The target, a thioesterase superfamily protein from Cyanobacteriota, has the sequence MSAIVYSEDREVQPQHCDVQNHLNNVVYVQWIQEIAIAAYRSKGYTREFDEKNQIIWFVRRHEVDYLAPAFVGDMIRLTTWVERGTLSTFFRQVEFMRVSDQKMMCRSLTEWCYFDANRNRPTKIPNEIKDVFLPDD

The starting binder, a nanobody of 118 residues, has the sequence QVQLVETGGGLVQAGGSLRLSCATSGFTSRIYTMGWYRQAPGKERELVASIFFDGITNYADSVKGRFTISRDNAKNTISLEMNSLKPDDTAVYYCNIRLLGSGGKQNWGQGTQVTVSS

Co-folded model of the target and the binder:
Amino acid sequence: MSAIVYSEDREVQPQHCDVQNHLNNVVYVQWIQEIAIAAYRSKGYTREFDEKNQIIWFVRRHEVDYLAPAFVGDMIRLTTWVERGTLSTFFRQVEFMRVSDQKMMCRSLTEWCYFDANRNRPTKIPNEIKDVFLPDD
Amino acid sequence: QVQLVETGGGLVQAGGSLRLSCATSGFTSRIYTMGWYRQAPGKERELVASIFFDGITNYADSVKGRFTISRDNAKNTISLEMNSLKPDDTAVYYCNIRLLGSGGKQNWGQGTQVTVSS
Repeated sequence: MSAIVYSEDREVQPQHCDVQNHLNNVVYVQWIQEIAIAAYRSKGYTREFDEKNQIIWFVRRHEVDYLAPAFVGDMIRLTTWVERGTLSTFFRQVEFMRVSDQKMMCRSLTEWCYFDANRNRPTKIPNEIKDVFLPDD
Repeated sequence: QVQLVETGGGLVQAGGSLRLSCATSGFTSRIYTMGWYRQAPGKERELVASIFFDGITNYADSVKGRFTISRDNAKNTISLEMNSLKPDDTAVYYCNIRLLGSGGKQNWGQGTQVTVSS
């Protein structure tokens, strides 16, 4: 079974840009988290589901490579998938590609830790969730 | 080794049609993006058409309505149907793919010449 790959297109707007008129590096990080959550939600893991089941995810680390500046009016394809995992952590890729010329604008790897609210520490990702998001060998 | 082989180029009269094909092989990862680029003498390589993994296509303004990109997953091929060709379409055409999990690495074919005579 192939990896679950999720994507959204977003247009760079003036409010997204820094004083140099480039898509703001902080907005990239905001979008990294938003698309990760959207991908997770797209498989039925709603906020209500997570609350009922006491599921908490938190970000331990973002690694972000800013490869080229994006400008107002650029349409950016955000694409995300879980590349690999450990017992308690998904390593999620997000890539930002300008649609018009397929130029890679930004690439990231984010460590999302599965957290058991009752134990206040990272814990094993349930197999059901792993089977949905981790790529087949 | 990832291999991309373009075929279908040649000489054609203005107003004519050509179909380019790209055979891809040498990988097990899922193709994440694929596209056709072209480069005319003295110009930079430019995107002509692309397909994303979910089937969404994109075309350069200069070819919209005349060119059609398609894929055949069973044969691991991508094609570019080129209609209503103009002398300005004269270029070397390159197939390009990116594989899932490659960090955005582009894989290029060697190119096929398309020449449109007036």

Residues are numbered sequentially along each chain, not by an antibody scheme. The site comprises target strand residues Y6, S7, R77, T79, W81, E95, M97, Q102, M104 and R107, and loop residues A3, V5, V99, S100 and D101. All structures and outcomes described here are computed predictions about the interface, not measurements. Each round mutates the best design so far, called the parent.

The first round makes R98Q in CDR3, where the arginine packs against target M97 and hydrogen-bonds to the backbone of target Q102. With this mutation, the binder is predicted to bind more strongly. Glutamine keeps the backbone bond, although the packing goes, as do bonds from binder S50 and G103. The contacts do not explain the gain, but a shorter, neutral donor evidently suffices. The variant becomes the parent.

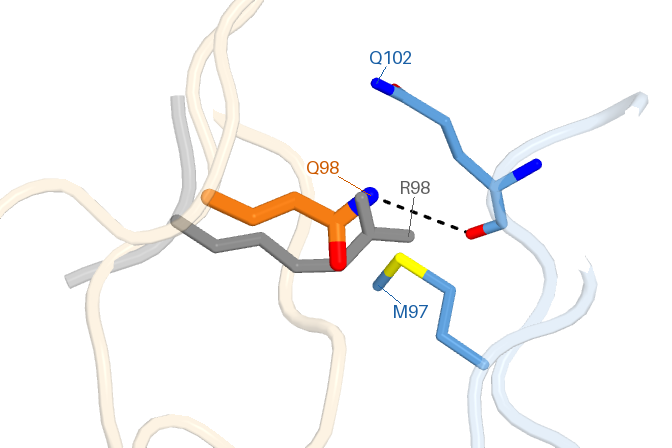
R98Q beside target M97 and Q102, with the old side chain in gray, the new one in orange and target residues in blue. Each close-up shows one of several predicted models, with close polar atoms joined by dashes; a bond that most other predictions lack is treated as absent in the text.

Round two combines M34V in CDR1 with G101A in CDR3. The methionine grazes target Q102, and the glycine grazes target W81, E95 and R107. The variant is predicted to bind far worse and is dropped. No reliable pose emerges. Since neither residue makes much contact, altered loop shape or domain packing may be responsible.

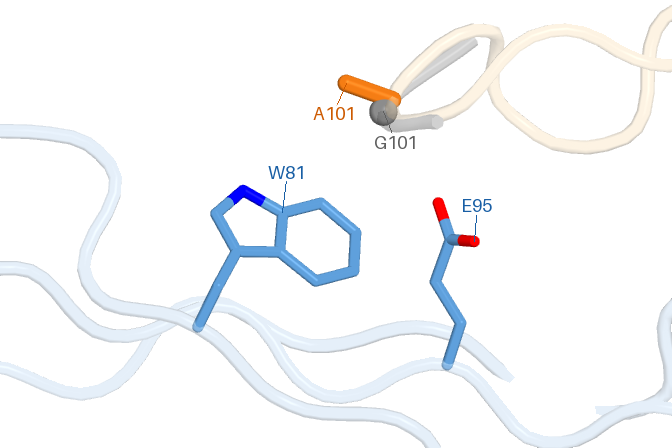
G101A with target W81 and E95.

Round three tests L100R, replacing a CDR3 leucine that rests on target W81. Relative to the parent, the binder shows a predicted loss of affinity, and the mutation is discarded. Arginine still packs on W81, so the contacts leave the loss unexplained; its charge may suit the aromatic surface less well in this parent.

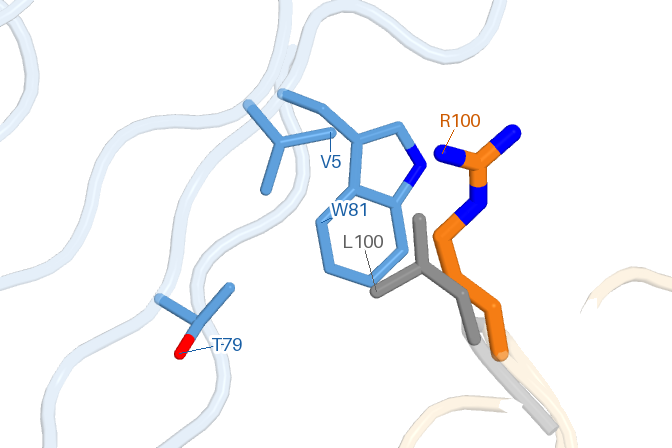
L100R with target V5, T79 and W81.

Round four introduces R30S/T33I in CDR1. Binder R30 by now only brushes target S2 and V5, while T33 packs on target M97 and Q102 and hydrogen-bonds to the latter. With both in place, modelled binding is far looser, and the parent stands. The complex cannot be placed with confidence. Isoleucine lacks threonine's hydroxyl and adds bulk, a plausible cause that this pair does not isolate.

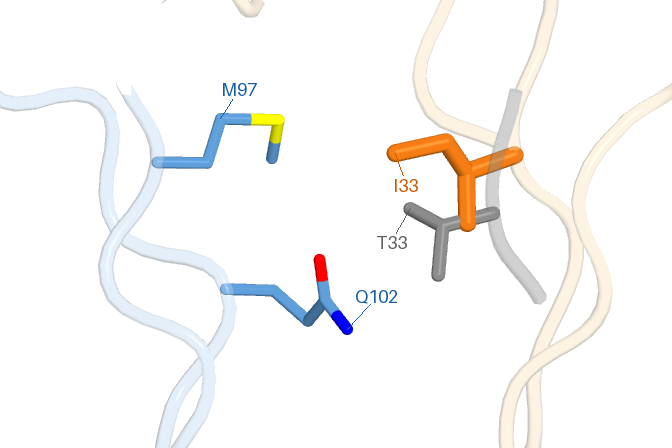
T33I with target M97 and Q102.

Round five turns to CDR2 with F52T/I56D. Both original residues lie against target R77, and F52 also covers target M97. So mutated, the binder is expected to bind much less strongly and is set aside. There is no dependable pose. Aspartate could in principle pair with R77, but any such benefit apparently fails to replace the nonpolar packing removed.

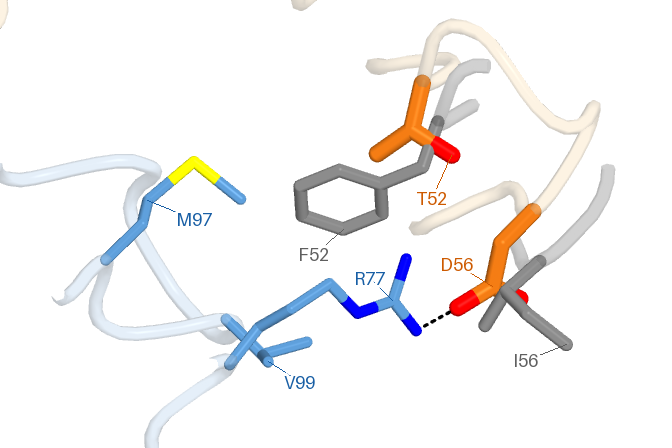
F52T/I56D with target R77, M97 and V99.

In round six, I56L/L100I exchanges isomers at binder positions that pack on target R77 and W81, respectively. The prediction is neither gain nor loss, so the parent is retained. L56 still meets R77, and I100 touches target V5 as well as W81. Both positions seem tolerant of changes in branching that preserve size and hydrophobicity.

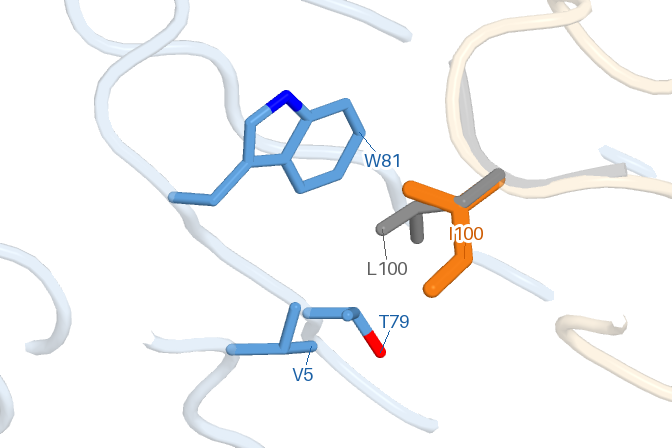
L100I with target V5, T79 and W81.

Round seven makes L100Q/G103K in CDR3, where the leucine sits on target W81 and the glycine skims target E95, M104 and R107. Compared with the parent, predicted affinity falls steeply, and the pair is rejected. No convincing complex forms in the model. Glutamine offers W81 a more polar partner, and lysine could crowd the loop or repel R107; either might be responsible.

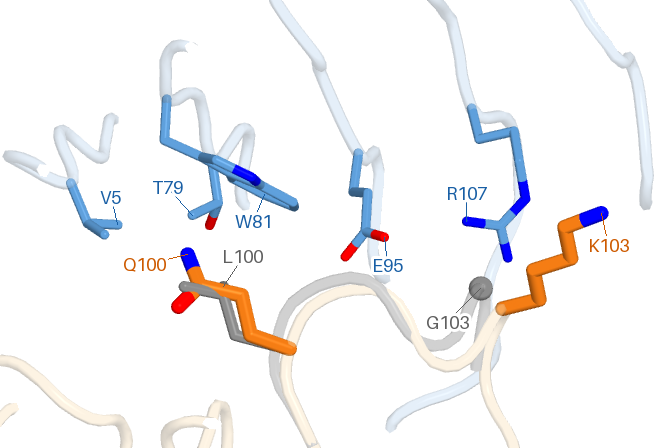
L100Q/G103K with target V5, T79, W81, E95 and R107.

Round eight pairs R30S with F53Y. Binder R30 lies at the fringe, near target S2 and V5, and F53 in CDR2 packs on V5. Once both are introduced, the binder is predicted to bind more tightly, and it becomes the parent. S30 makes no lasting contact, while Y53 keeps the packing and adds a hydrogen bond to target S7. Binder L100 gains target V5 and T79, and binder Y32 loses T79 and M97. The new hydroxyl is the likeliest contributor, though it is not tested alone.

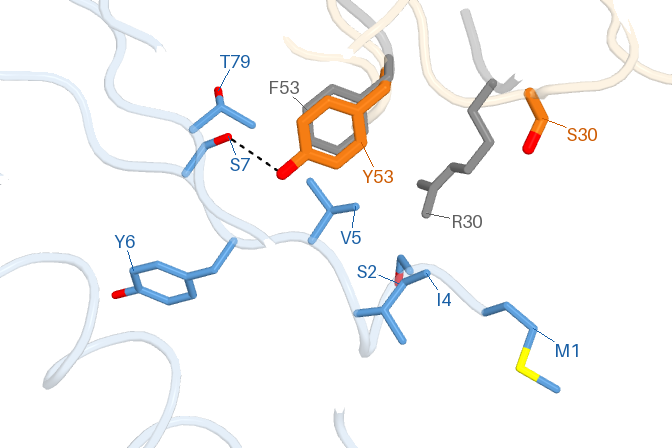
R30S/F53Y with target residues including S2, V5, S7 and T79.

Round nine applies Q98A/L100D. The glutamine bonds to the backbone of target Q102, and the leucine now packs across target V5, T79 and W81. With these mutations, binding is expected to be far weaker, and neither is kept. The pose is uncertain. Alanine cannot make the side-chain bond, and aspartate would bring a carboxylate to a largely nonpolar patch, so both may contribute.

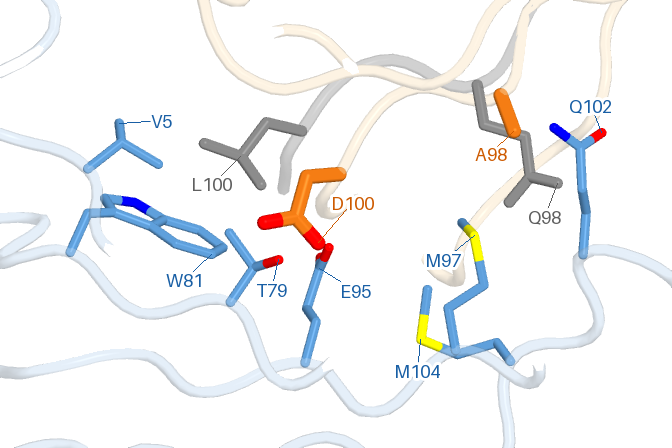
Q98A/L100D laid onto the earlier design's pose, with target residues including V5, T79, W81 and Q102.

Round ten tests G35I/F52P. Binder G35 in CDR1 scarcely reaches target Q102, and F52 packs on target R77 and V99. The variant is dropped, as it is predicted to bind far worse. I35 packs on Q102, but binder M34 and Y37 lose their hydrogen bonds to it, and P52 only grazes R77. Crowding around Q102 and removal of the aromatic ring are both plausible costs.

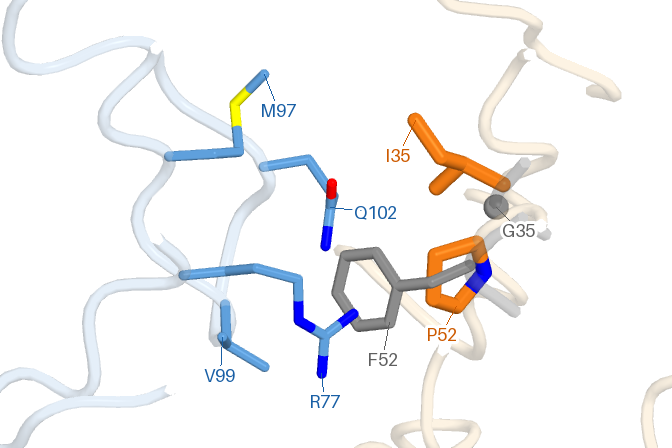
G35I/F52P with target R77, M97, V99 and Q102.

Round eleven makes Y53V, replacing the tyrosine that packs on target V5 and bonds to target S7. Against the parent, the binder shows a large loss of predicted affinity, and tyrosine stays. Valine holds no stable contact, and the return of binder Y32 to target T79 and M97 does not compensate. This single mutation suggests that position 53 needs the reach of a ring, which hydrophobicity alone cannot replace.

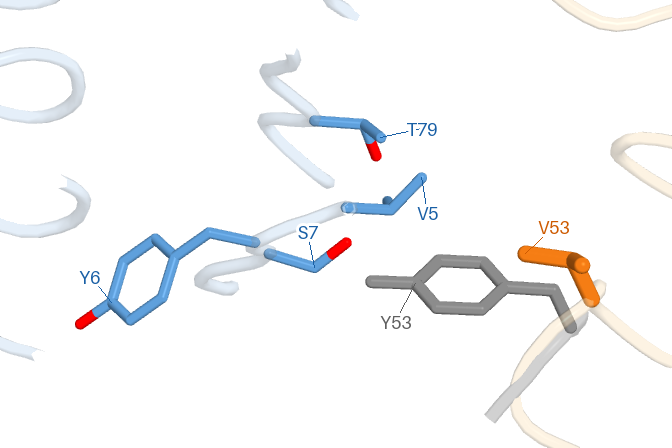
Y53V with target V5, Y6, S7 and T79.

Round twelve combines F52N/Y53F, altering the rings that contact target R77 and V99, and target V5 and S7, respectively. With this pair installed, modelled binding is much looser, and the parent is unchanged. No trustworthy pose results. Phenylalanine at 53 forfeits the bond to S7 but supported a pose in earlier parents, so suspicion falls more on the small, polar N52.

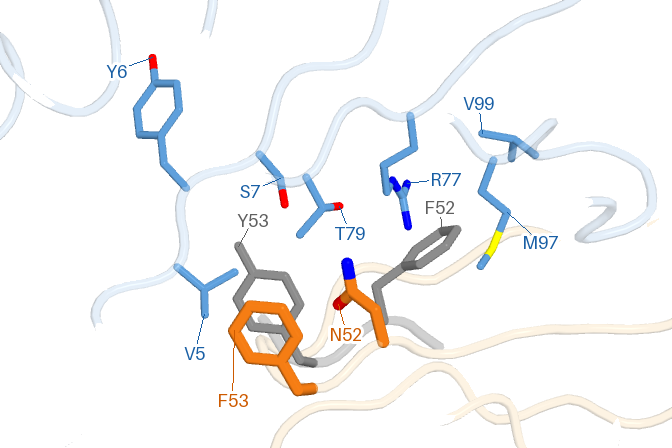
F52N/Y53F with target residues including V5, S7, R77 and V99.

Round thirteen introduces T33S/G104N. Binder T33 packs on target M97, and G104 in CDR3 lightly touches target M104. So altered, the binder is predicted to bind far less strongly and is not carried forward. S33 bonds to target Q102 but leaves M97, while N104 packs on target M104 and bonds to its backbone. Binder M34 and Y37 lose bonds to target Q102 and D101. The new contacts may not repay these losses, or the loop may need glycine's flexibility.

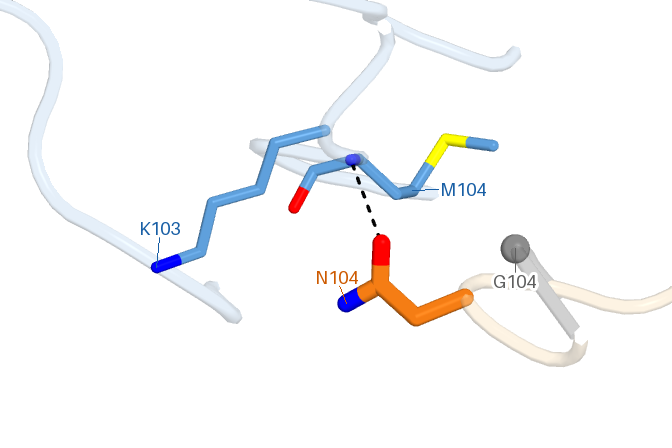
G104N with target K103 and M104.

Round fourteen makes S30R/I56V, where the serine has no persistent contact and the isoleucine now just reaches target R77. The variant is predicted to bind better and is kept as the parent. R30 brushes target A3 and V5, V56 packs on R77, and binder Y32 regains target T79 and M97, although binder M34, Y37 and L100 each give up some contact. Closer seating around R77 and T79 may explain the gain, which cannot be assigned to either mutation.

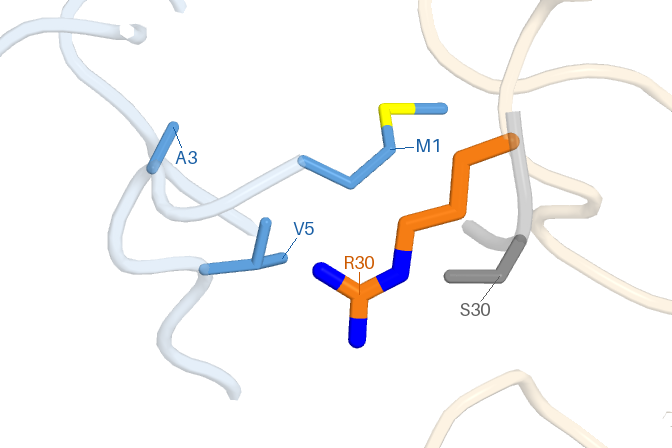
S30R with target M1, A3 and V5.

Round fifteen tests Y32L/L100R. Binder Y32 in CDR1 bonds to target T79 and packs on it and M97, and L100 rests on target W81. Predicted affinity is about the same as the parent's, and the parent remains. L32 keeps the packing without the bond, R100 contacts target V5 and W81, and binder R30 gains a salt bridge to target E83. Such gains may offset the missing hydroxyl and any cost of arginine at 100.

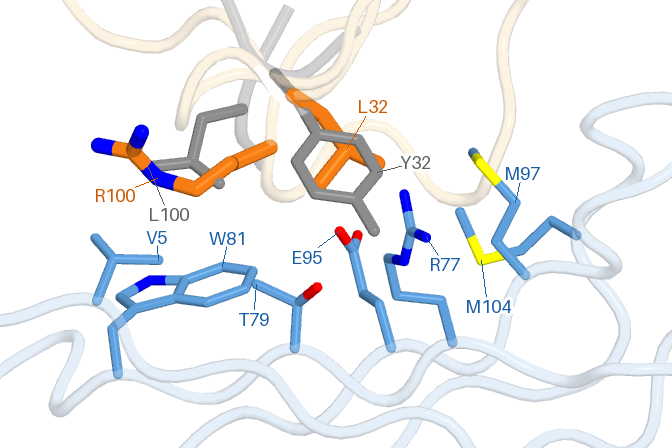
Y32L/L100R with target residues including V5, T79, W81 and M97.

Round sixteen pairs T33S with L100R. The threonine packs on target M97 and bonds to target Q102, and the leucine lies on target W81. With both present, the binder is expected to bind far more loosely and is discarded. S33 retains the bond but loses M97, R100 touches target V5 and W81, and binder Y53 loses some of its hold on V5 and S7. Both T33S variants fare very poorly, hinting that threonine's methyl matters, although the mutation is never isolated.

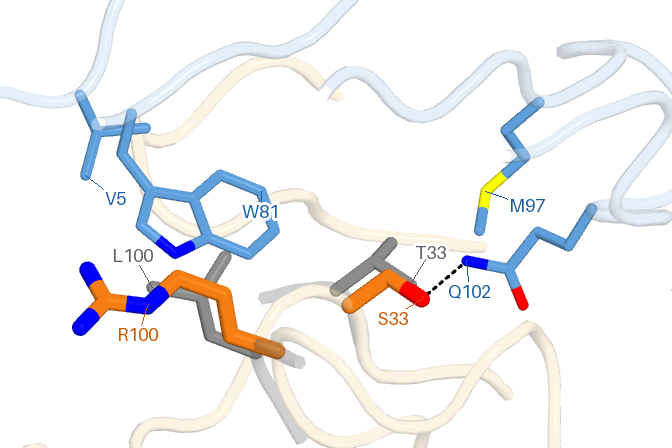
T33S/L100R with target V5, W81, M97 and Q102.

Round seventeen applies M34S/L100R, where the methionine makes only glancing contact with target Q102 and the leucine packs on target W81. With these mutations, the binder is predicted to bind less strongly, so the parent stands. S34 remains marginal, and R100 again meets target V5 and W81. The contacts give no clear cause; the loss resembles that of L100R alone, though serine could also loosen the domain's core.

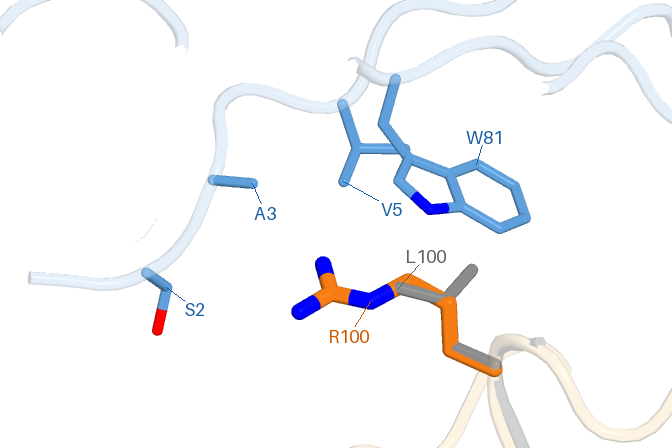
L100R with target S2, A3, V5 and W81.

The best design is that of round fourteen, which differs from the start by F53Y/I56V/R98Q, position 30 having returned to arginine. It has a confidently modelled interface and is predicted to bind far better than the starting nanobody. Its sequence is QVQLVETGGGLVQAGGSLRLSCATSGFTSRIYTMGWYRQAPGKERELVASIFYDGVTNYADSVKGRFTISRDNAKNTISLEMNSLKPDDTAVYYCNIQLLGSGGKQNWGQGTQVTVSS

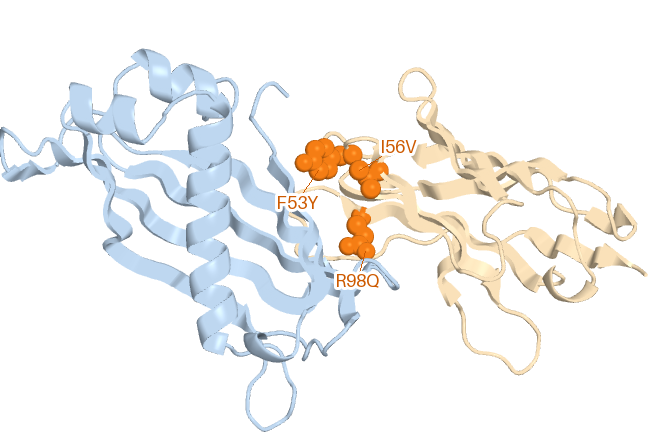
The final complex, with the target in pale blue, the binder in pale orange and side chains that differ from the start as orange spheres.

For this target, the predictions favor an aromatic CDR2: phenylalanine at binder position 52 over target R77, M97 and V99, and tyrosine at 53, packing on target V5 and S7 and hydrogen-bonding to both. Target R77 also receives an aliphatic residue at 56 and a salt bridge from the untested binder D54. Target Q102 is met by hydrogen bonds from binder T33, Y37 and Q98, with glutamine preferred to arginine at 98. Target T79 and M97 suit a large hydrophobic residue at 32, and W81 suits leucine or isoleucine at 100.

The predictions argue against shrinking the rings at 52 and 53, replacing T33, or placing polar or charged residues at 100, where arginine at best breaks even in combination. They also discourage enlarging the binder's glycines at 35, 101, 103 and 104. Most of these cautions rest on paired mutations, and only Y53V and L100R are shown to be unfavorable on their own.